# A nanobody against sponge Cgi121

The nanobody covered a mixed surface of Cgi121, an EKC/KEOPS complex subunit from the sponge Amphimedon queenslandica: a helix bearing greasy and charged side chains, the polar loop leading into it, and a neighbouring strand and loop. All structures and binding changes here were computed, and none was checked by experiment.

Target sequence: MSPFYLSHTYKGLGLLKMKLETKSDHFCTLFLCTGLTSAAELRRTVLSGKLPCCLLDAGMICSSFQVMVAVNKAVISLERKKLVTKSLQTEIIYSLSPSTNISESLRLFGAKDDSNSVVAVFTSDSSDSFLEQEESLKSLVKGLGGEVLQDNDFSKTLDLKSLKKVYQITDKELQVTTLEKAVTTAMSMKHLV

Starting nanobody: QVQLQESGGGLVQAGGSLRLSCAASGTVPTIRGGGWYRQAPGKERELVASISRRGTTYYADSVKGRFTISRDNAKNTVYLQMNSLKPEDTAVYYCAVLALTKGEFEILEKYWGQGTQVTVSS

Co-folded model of the target and the binder:
């Protein structure tokens, strides 16, 4: 069993150093969902507040670490009361993007009604409802013809061509670094250009 | 690594009670929560009850009021008290625990037991 299969607890380096007393219990879990006939009902359930997660386009996700970096940035922004977007969930989507354009970022990285694969991201500050959240997600995904994968093998759902285009990653760059590092570097540098 | 030892299953008549135990052993990290799942023949595994780090509980509607989940942090053990058992409770019951492990990151991992059979006769 992969240690990343079912859930991940993230203590981001910046988050841990900056808020020792309040951040030790901040966790997230990621669930790769595939085979959906469409994501419309899943998105509606999330928007109604009945499923408290962030829905990402699985084609734009290359690793769990990529998502955890975005979650860390979004949680830091939330706790400093400096959200760029209107919610933690949209802030996670925005933090994945190399662009500072909010609408473009949400369009590129957020799940769409016609999505067949999504990444569901749950966050928790000090309580642990992950088993119940996972069960609710599995039930809904099954009803949509899909499954929640037991491992987060993003290679099955990644659209590498689109990801490289959006993050402006060249083949030369991949000769000297990994895809994951290239992506997370692009995420970190979006305010420097 | 975390290993889970389930016990307490068996055959019981309808209306009876069983208490399932799930003890974590080995190099055991911080336990953050746990749950019990069940899988009847021909059905998918379903969450029956869960308990969080802070003691918040969840129960499936089919067991609410009859089953009670609890934990003993000192023993790294999660329990399921099953009362007023019905034939439809017949299934393999699986323990799951959420444990925080340390390495380069702190990772919350889900560990599974081997399963224990519960059979409720009419």
């Amino acid at each position: 069993m992969s240690p990343f299969y079912l859930s991940h607890t993230y203590k981001g380096l910046g988050l841990l150093k900056m808020k020792l007393e309040t951040k030790s219990d901040h966790f997230c879990t990621l669930f790769l969902c595939t085979g959906l006939t469409s994501a419309a009902e899943l998105r509606r359930t999330v928007l109604s507040g009945k499923l408290p997660c962030c829905l990402l386009d699985a084609g734009m996700i290359c690793s769990s670490f990529q998502v955890m970096v975005a979650v860390n940035k979004a949680v830091i922004s939330l706790e400093r009361k400096k959200l760029v977007t209107k919610s933690l969930q949209t802030e996670i989507i925005y933090s994945l993007s190399p662009s500072t354009n909010i609408s473009e970022s949400l369009r590129l990285f957020g799940a769409k009604d016609d999505s067949n694969s999504v990444v569901a991201v749950f966050t928790s500050d000090s309580s642990d409802s992950f088993l119940e959240q996972e069960e609710s997600l599995k039930s809904l995904v099954k009803g949509l013809g899909g499954e929640v994968l037991q491992d987060n093998d993003f290679s099955k759902t990644l659209d590498l061509k689109s990801l490289k285009k959006v993050y402006q990653i060249t083949d030369k760059e991949l000769q000297v670094t990994t895809l994951e590092k290239a992506v997370t570097t692009a995420m970190s540098m979006k305010h420097l250009v | 690594q975390v290993q889970l030892q389930e016990s307490g299953g068996g055959l019981v008549q309808a209306g009876g009670s069983l208490r399932l135990s799930c003890a974590a052993s080995g190099t055991v990290p911080t336990i953050r929560g746990g749950g019990w799942y069940r899988q009847a023949p021909g059905k998918e595994r379903e969450l029956v009850a869960s308990i969080s780090r802070r003691g918040t509980t969840y129960y499936a509607d089919s067991v609410k009021g009859r089953f009670t989940i609890s934990r003993d942090n000192a023993k790294n053990t999660v329990y399921l008290q099953m009362n007023s058992l019905k034939p439809e409770d017949t299934a393999v019951y699986y323990c799951a625990v959420l444990a925080l492990t340390k390495g380069e990151f702190e990772i919350l991992e889900k560990y599974w037991g081997q399963g224990t059979q519960v059979t409720v006769s009419s």

Numbering runs sequentially along each chain, without an antibody scheme. Edited residues are always the binder's, and the residues they touch are the target's.

## Around the target's Leu131

The first design put tyrosine in place of Leu98, which lay against Leu131, and methionine in place of Leu108, which packed on Phe130 and made a backbone hydrogen bond to Ser7. Predicted engagement fell relative to the start. No reliable pose emerged; perhaps these CDR3 positions needed leucine's shape.

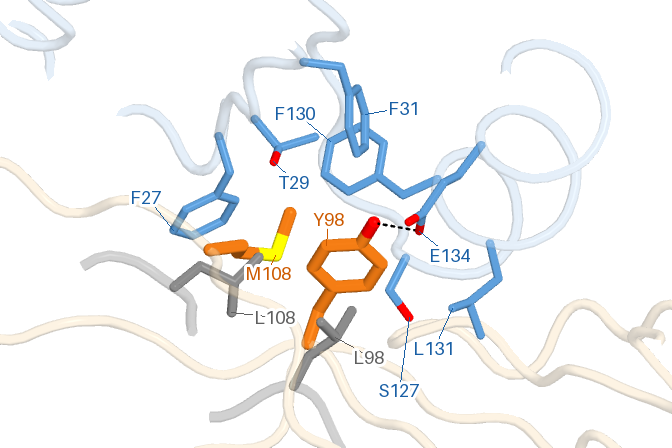
Tyr98 and Met108 near the target's Phe27, Phe130 and Leu131, with old side chains gray, new ones orange and target residues blue. In every panel, a dashed line is a polar contact in that particular model; a bond that most other predictions lack is treated as absent in the text.

Next came serine in place of Gly35, which grazed Leu131, and glutamine in place of Arg53, which grazed Asp128. The computed change in binding was a large decrease. The binder could not be placed reliably, and such faint contacts do not explain why.

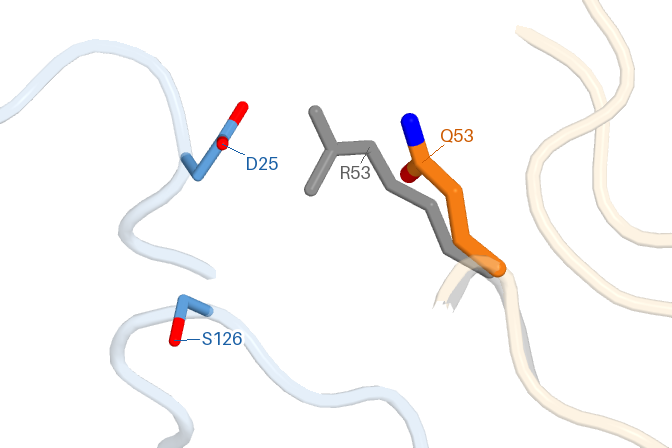
Gln53, overlaid on the starting pose, with the target's Asp25 and Ser126.

Glycine in place of Arg54, which hydrogen-bonded to the Ser126 backbone, came with leucine in place of Tyr58, which rested on Glu132. The thing to know is that the pair was predicted to weaken binding greatly. The pose was uncertain, possibly because CDR2 had lost polar groups facing a polar surface.

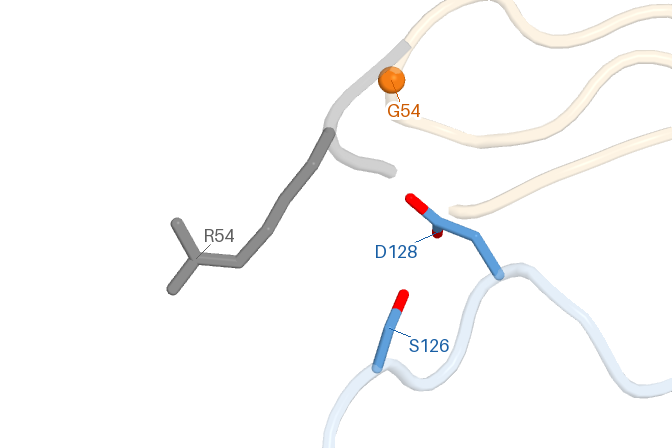
Gly54 with the target's Ser126 and Asp128.

In CDR3, isoleucine went in place of both Phe105 and Glu109, which brushed Phe65 and Ser7 respectively, and proline in place of Lys110, the salt-bridge partner of Glu134. Modelled engagement dropped sharply, with no dependable pose. Proline removes the charge and constrains the backbone, and either could have hurt.

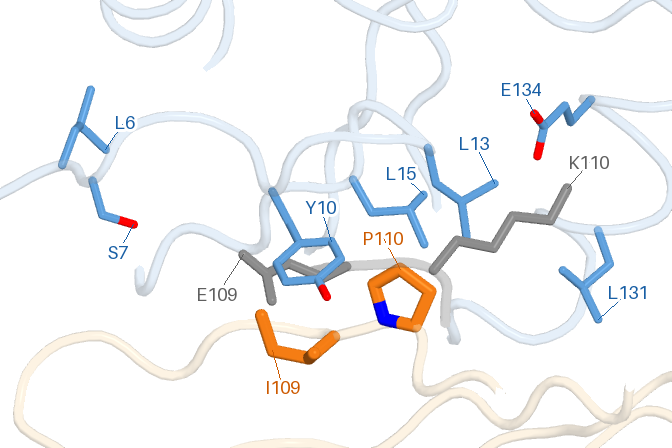
Pro110 and Ile109 near the target's Ser7, Tyr10 and Glu134.

Another design had tryptophan in place of Gly34 and tyrosine in place of Gly35, both marginal neighbours of Leu131, plus tyrosine in place of Ser52, which sat against Asp128. Predicted binding decreased steeply. No convincing pose formed, and the rings may simply have lacked room.

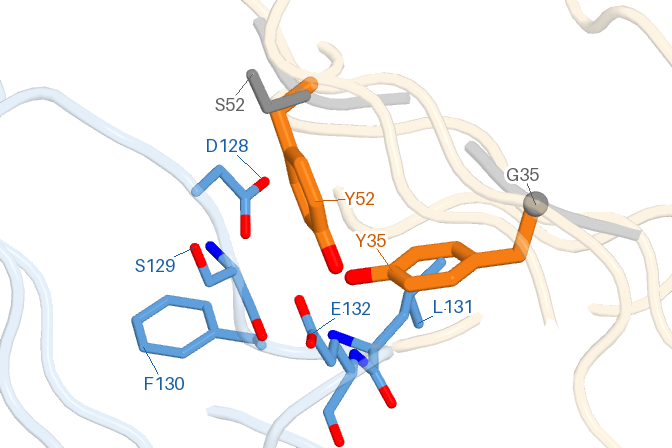
Tyr52 and Tyr35, overlaid on the starting pose, near the target's Asp128, Leu131 and Glu132.

## The CDR2 and CDR3 flanks

Lysine in place of Thr56 and arginine in place of Lys102 changed residues without steady contacts, while tyrosine in place of Ile107 changed one that skimmed Ser7 and Thr9. Together they strengthened the modelled interaction, giving a new best design so far. The pose shifted, Lys56 hydrogen-bonded to Ser129 and Tyr107 packed on His8, while Arg102 stayed free. Longer reach on either flank may have helped.

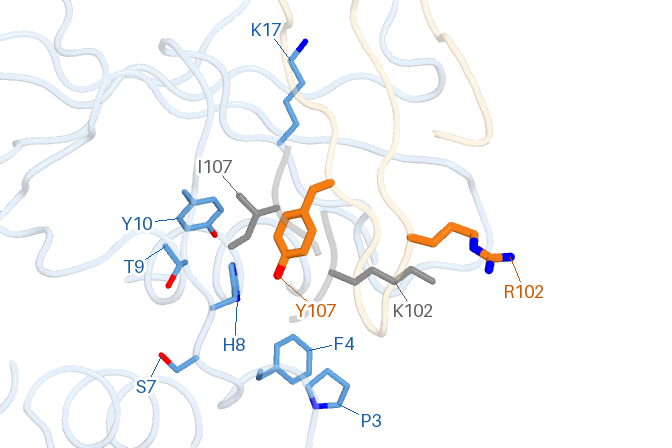
Tyr107 and Arg102 near the target's Ser7, His8 and Thr9.

On that background came tyrosine in place of Arg54, now only grazing Ser126 and Asp128, isoleucine in place of Leu100, which lay on Phe27, and leucine in place of Glu104, which brushed Leu6. Predicted engagement fell below the best design so far. Tyr54 packed on Asp128, Ile100 kept Phe27 and Leu104 found no lasting partner, which leaves the loss unexplained.

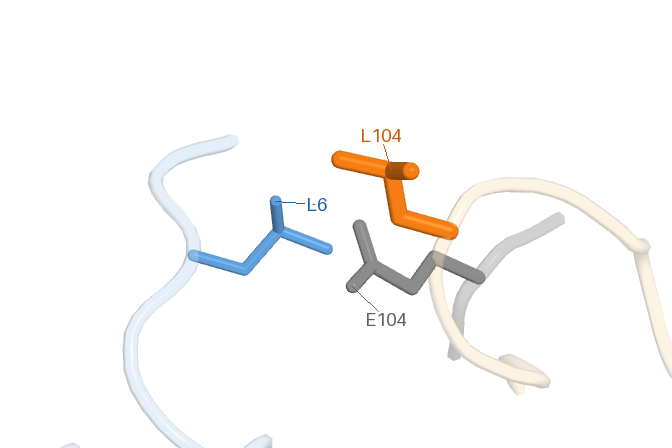
Leu104 with the target's Leu6.

Then arginine went in place of Lys56, the partner of Ser129, leucine in place of Tyr58, on Glu132, and aspartate in place of Glu104, near Leu6. Computed binding showed a large decrease and the pose was unresolved. Leu58 again came under suspicion, since it offers an acid no hydrogen bond.

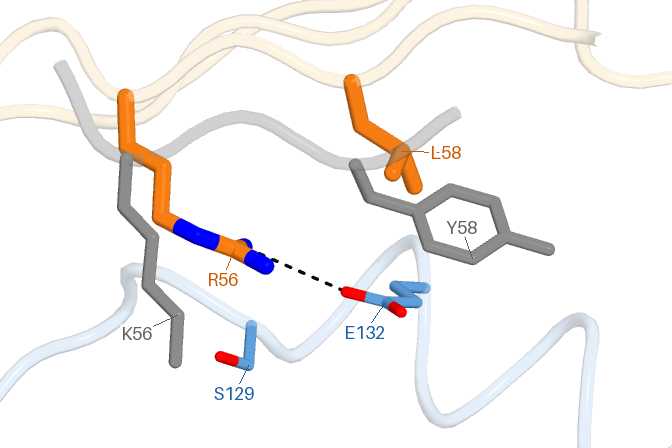
Arg56 and Leu58 with the target's Ser129 and Glu132.

Leucine in place of Glu104, at the fringe by Leu6, was paired with glutamine in place of Lys110, which bridged to Glu134. The pair was predicted to weaken binding severely, and no trustworthy pose remained. Leu104 had appeared in a milder loss, so removing lysine's charge seemed the likelier cause.

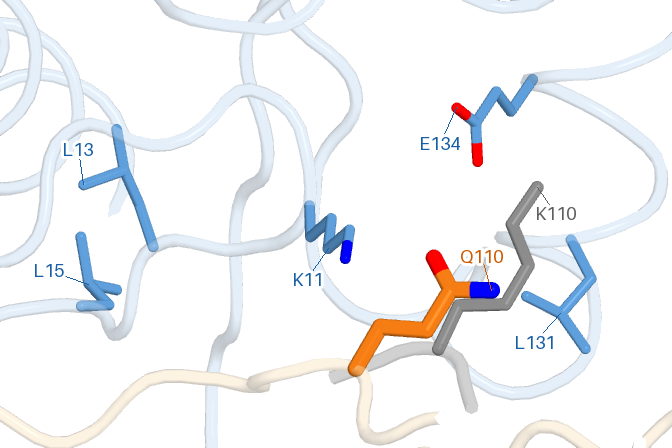
Gln110 near the target's Leu131 and Glu134.

## The target's Phe27 and nearby acids

Lysine in place of Arg32, which bridged to Asp25 and lay on Phe27, accompanied glutamate in place of Tyr58, on Glu132, and tyrosine in place of Phe105, on Pro3 and Leu6. Modelled engagement was reduced. Lys32 lost its partners, Tyr105 moved to Ser7 and His8, and Glu58 sat close to Glu132, where repulsion probably cost something.

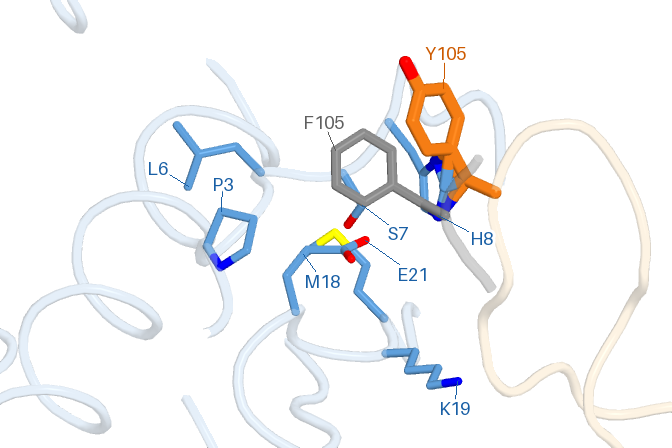
Tyr105 near the target's Pro3, Leu6, Ser7 and His8.

The next design had methionine in place of Gly34, which grazed Leu131, serine in place of Arg54, loosely beside Ser126 and Asp128, and valine in place of Leu98, on Leu131. Predicted binding decreased. Met34 gained little, Ser54 held nothing steadily and Val98 kept Leu131, but the binder's Leu100 left Phe27, suggesting looser hydrophobic packing.

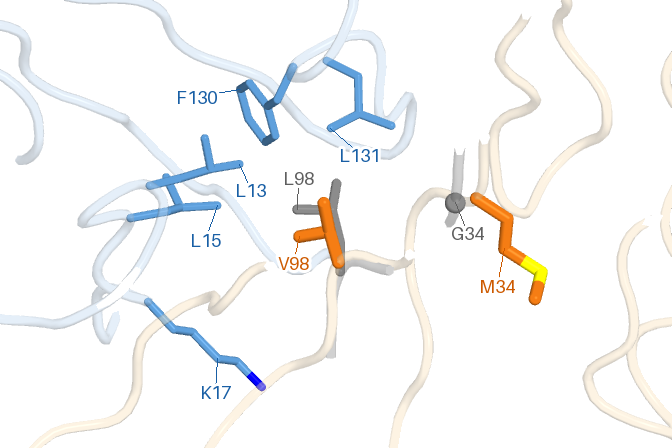
Val98 and Met34 near the target's Phe130 and Leu131.

Isoleucine in place of Tyr58, on Glu132, came with phenylalanine in place of Leu108, which now packed on Phe27. These were expected to weaken the interaction greatly, and the binder had no settled position. Another aliphatic group beside the acid, or crowding at 108, could account for that.

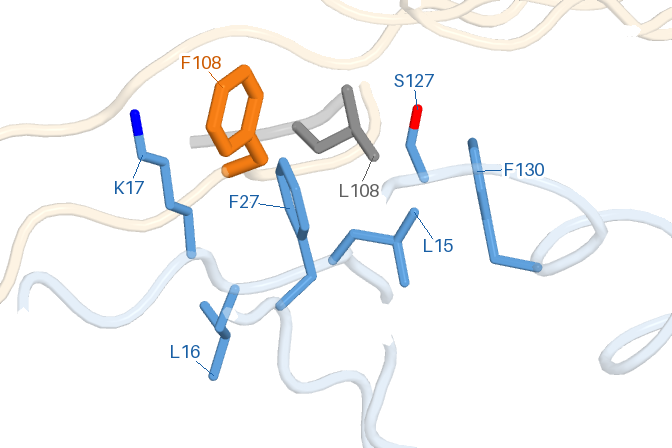
Phe108 near the target's Leu15, Phe27 and Phe130.

Glutamate in place of Arg32, the partner of Asp25 and Phe27, was combined with serine in place of Arg54, at the edge of Ser126 and Asp128. Predicted engagement was comparable to the best design so far, and neither edit was kept. Glu32 stayed on Phe27 and hydrogen-bonded to Ser127, while Ser54 bonded to Asp128, perhaps offsetting the lost salt bridge.

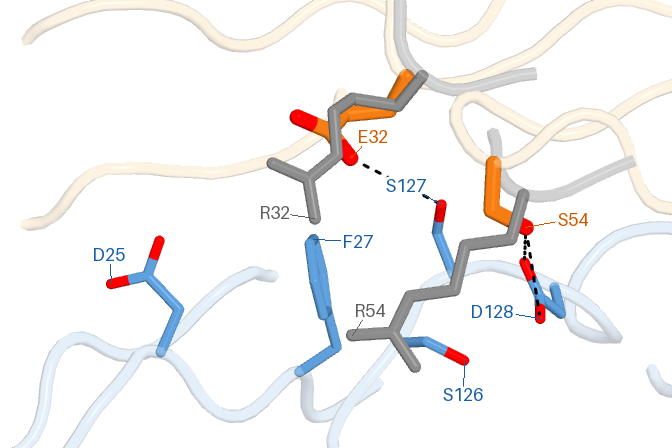
Glu32 and Ser54 with the target's Asp25, Phe27, Ser127 and Asp128.

The same positions, with the same starting contacts, then took glycine in place of Arg32 and tyrosine in place of Arg54. The computed change was a decrease. Tyr54 leaned on Ser126, but Gly32 only skimmed Ser127, apparently replacing neither the salt bridge nor the packing on Phe27.

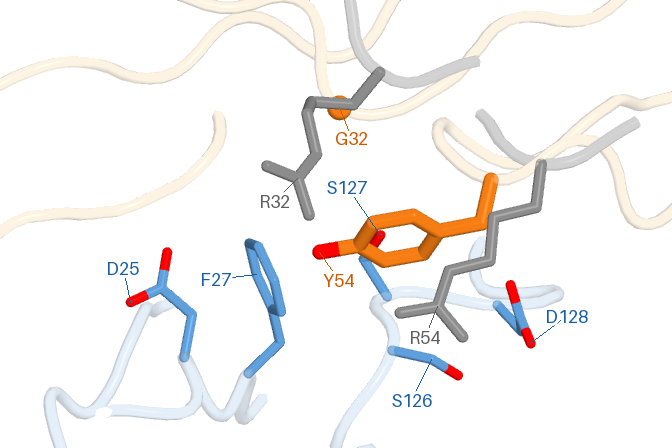
Gly32 and Tyr54 with the target's Asp25, Phe27, Ser126 and Ser127.

Phenylalanine went in place of both Leu98, on Leu131, and Leu100, on Phe27, with arginine in place of Lys110, opposite Glu134. Modelled binding weakened drastically, without a credible pose. The charge was preserved, so excess bulk seemed a plausible cause.

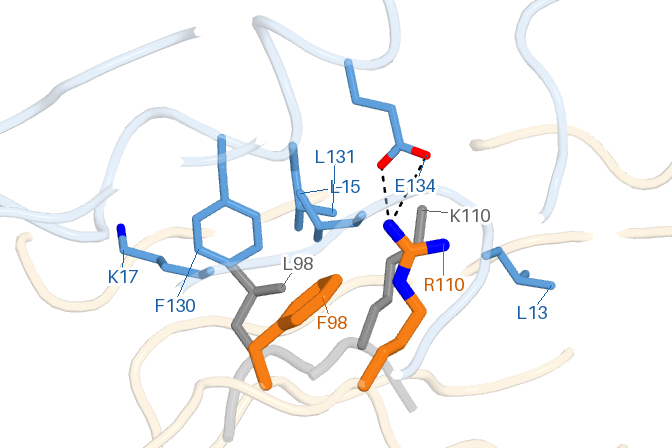
Arg110 and Phe98 near the target's Phe130, Leu131 and Glu134.

## The target's Ser127 loop and adjoining helix

Glutamate in place of Arg32, again giving up the arginine on Asp25 and Phe27, now came with tyrosine in place of Glu109, which brushed Lys11. Predicted engagement improved, and this became the best design so far. In a shifted pose Glu32 kept Phe27 and hydrogen-bonded to Ser127, the binder's Phe105 met Phe65, and its Tyr107 met Met68. Tyr109 had no steady partner, so any contribution from it was probably indirect.

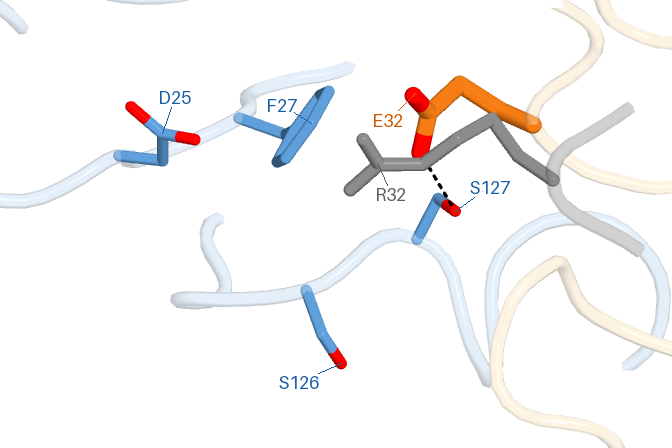
Glu32 with the target's Asp25, Phe27 and Ser127.

From there, phenylalanine went in place of Ser50, which packed on Leu131, and tryptophan in place of the unengaged Tyr109. Computed binding decreased heavily and the pose became unreliable. A ring may not have fitted where serine already touched the helix.

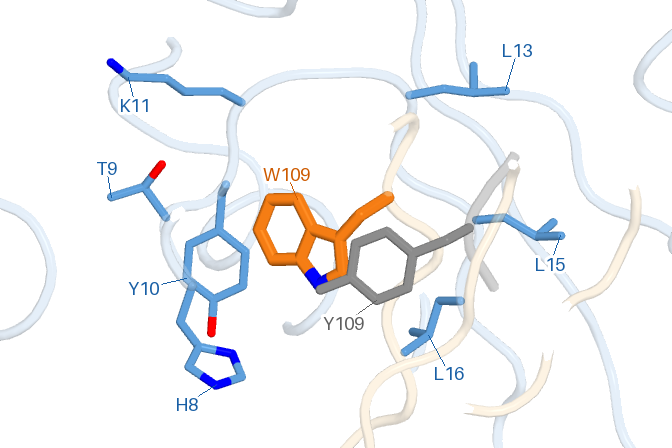
Trp109 near the target's His8, Tyr10 and Lys11.

Valine in place of Gly33, which had no steady contact, came with lysine in place of Tyr58, on Glu132. The pair strengthened the predicted interaction and was kept. The pose shifted again: Val33 packed against Ser127, Phe130 and Leu131, Lys58 hydrogen-bonded to Ser129 while lying on Glu132, and the binder's Tyr37 bonded to Glu135. Filling a greasy gap and bringing positive charge near an acid could both have helped.

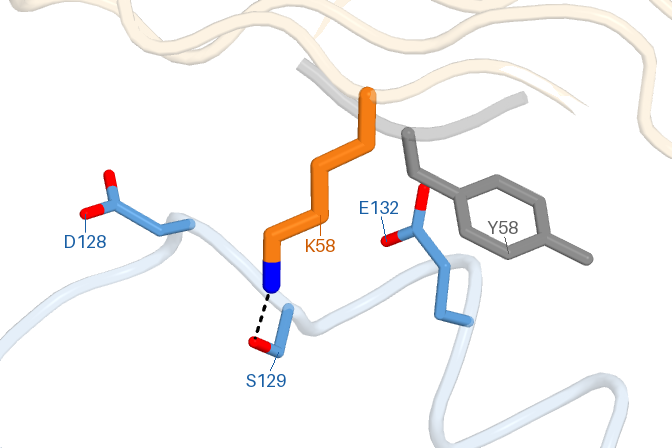
Lys58 with the target's Asp128, Ser129 and Glu132.

## What this surface wanted

That design was the best overall, with a confidently modelled interface and far better predicted binding than the start. It carried Glu32, Val33, Lys56, Lys58, Arg102, Tyr107 and Tyr109, none of them tested alone.

Final nanobody: QVQLQESGGGLVQAGGSLRLSCAASGTVPTIEVGGWYRQAPGKERELVASISRRGKTKYADSVKGRFTISRDNAKNTVYLQMNSLKPEDTAVYYCAVLALTRGEFEYLYKYWGQGTQVTVSS

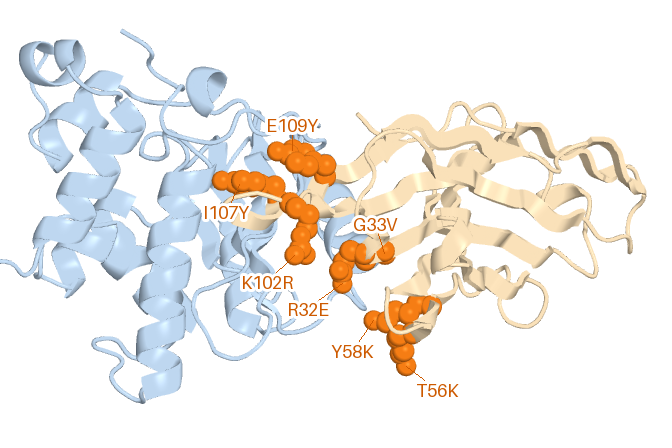
The final complex, target pale blue and binder pale orange, with side chains that differ from the start as orange spheres.

The predictions favored aliphatic side chains, Val33, Leu98 and Leu108, over the target's Phe130 and Leu131, with the aromatic Phe105, Tyr107 and Tyr109 on its Phe65, Met68 and Tyr10. They favored polar partners around that core: Glu32 for Ser127, small serines at 50 and 52 for Glu132 and Asp128, lysines at 56 and 58 along the same acidic stretch, and Tyr37 for Glu135. The binder's Lys110, Glu44 and Glu106 supplied salt bridges to Glu134, Lys142 and Lys17.

Although edits always came in groups, the predictions argued against rings at binder positions 34, 35, 50, 52, 98 and 108, aliphatic or acidic residues at 58, and replacing Lys110.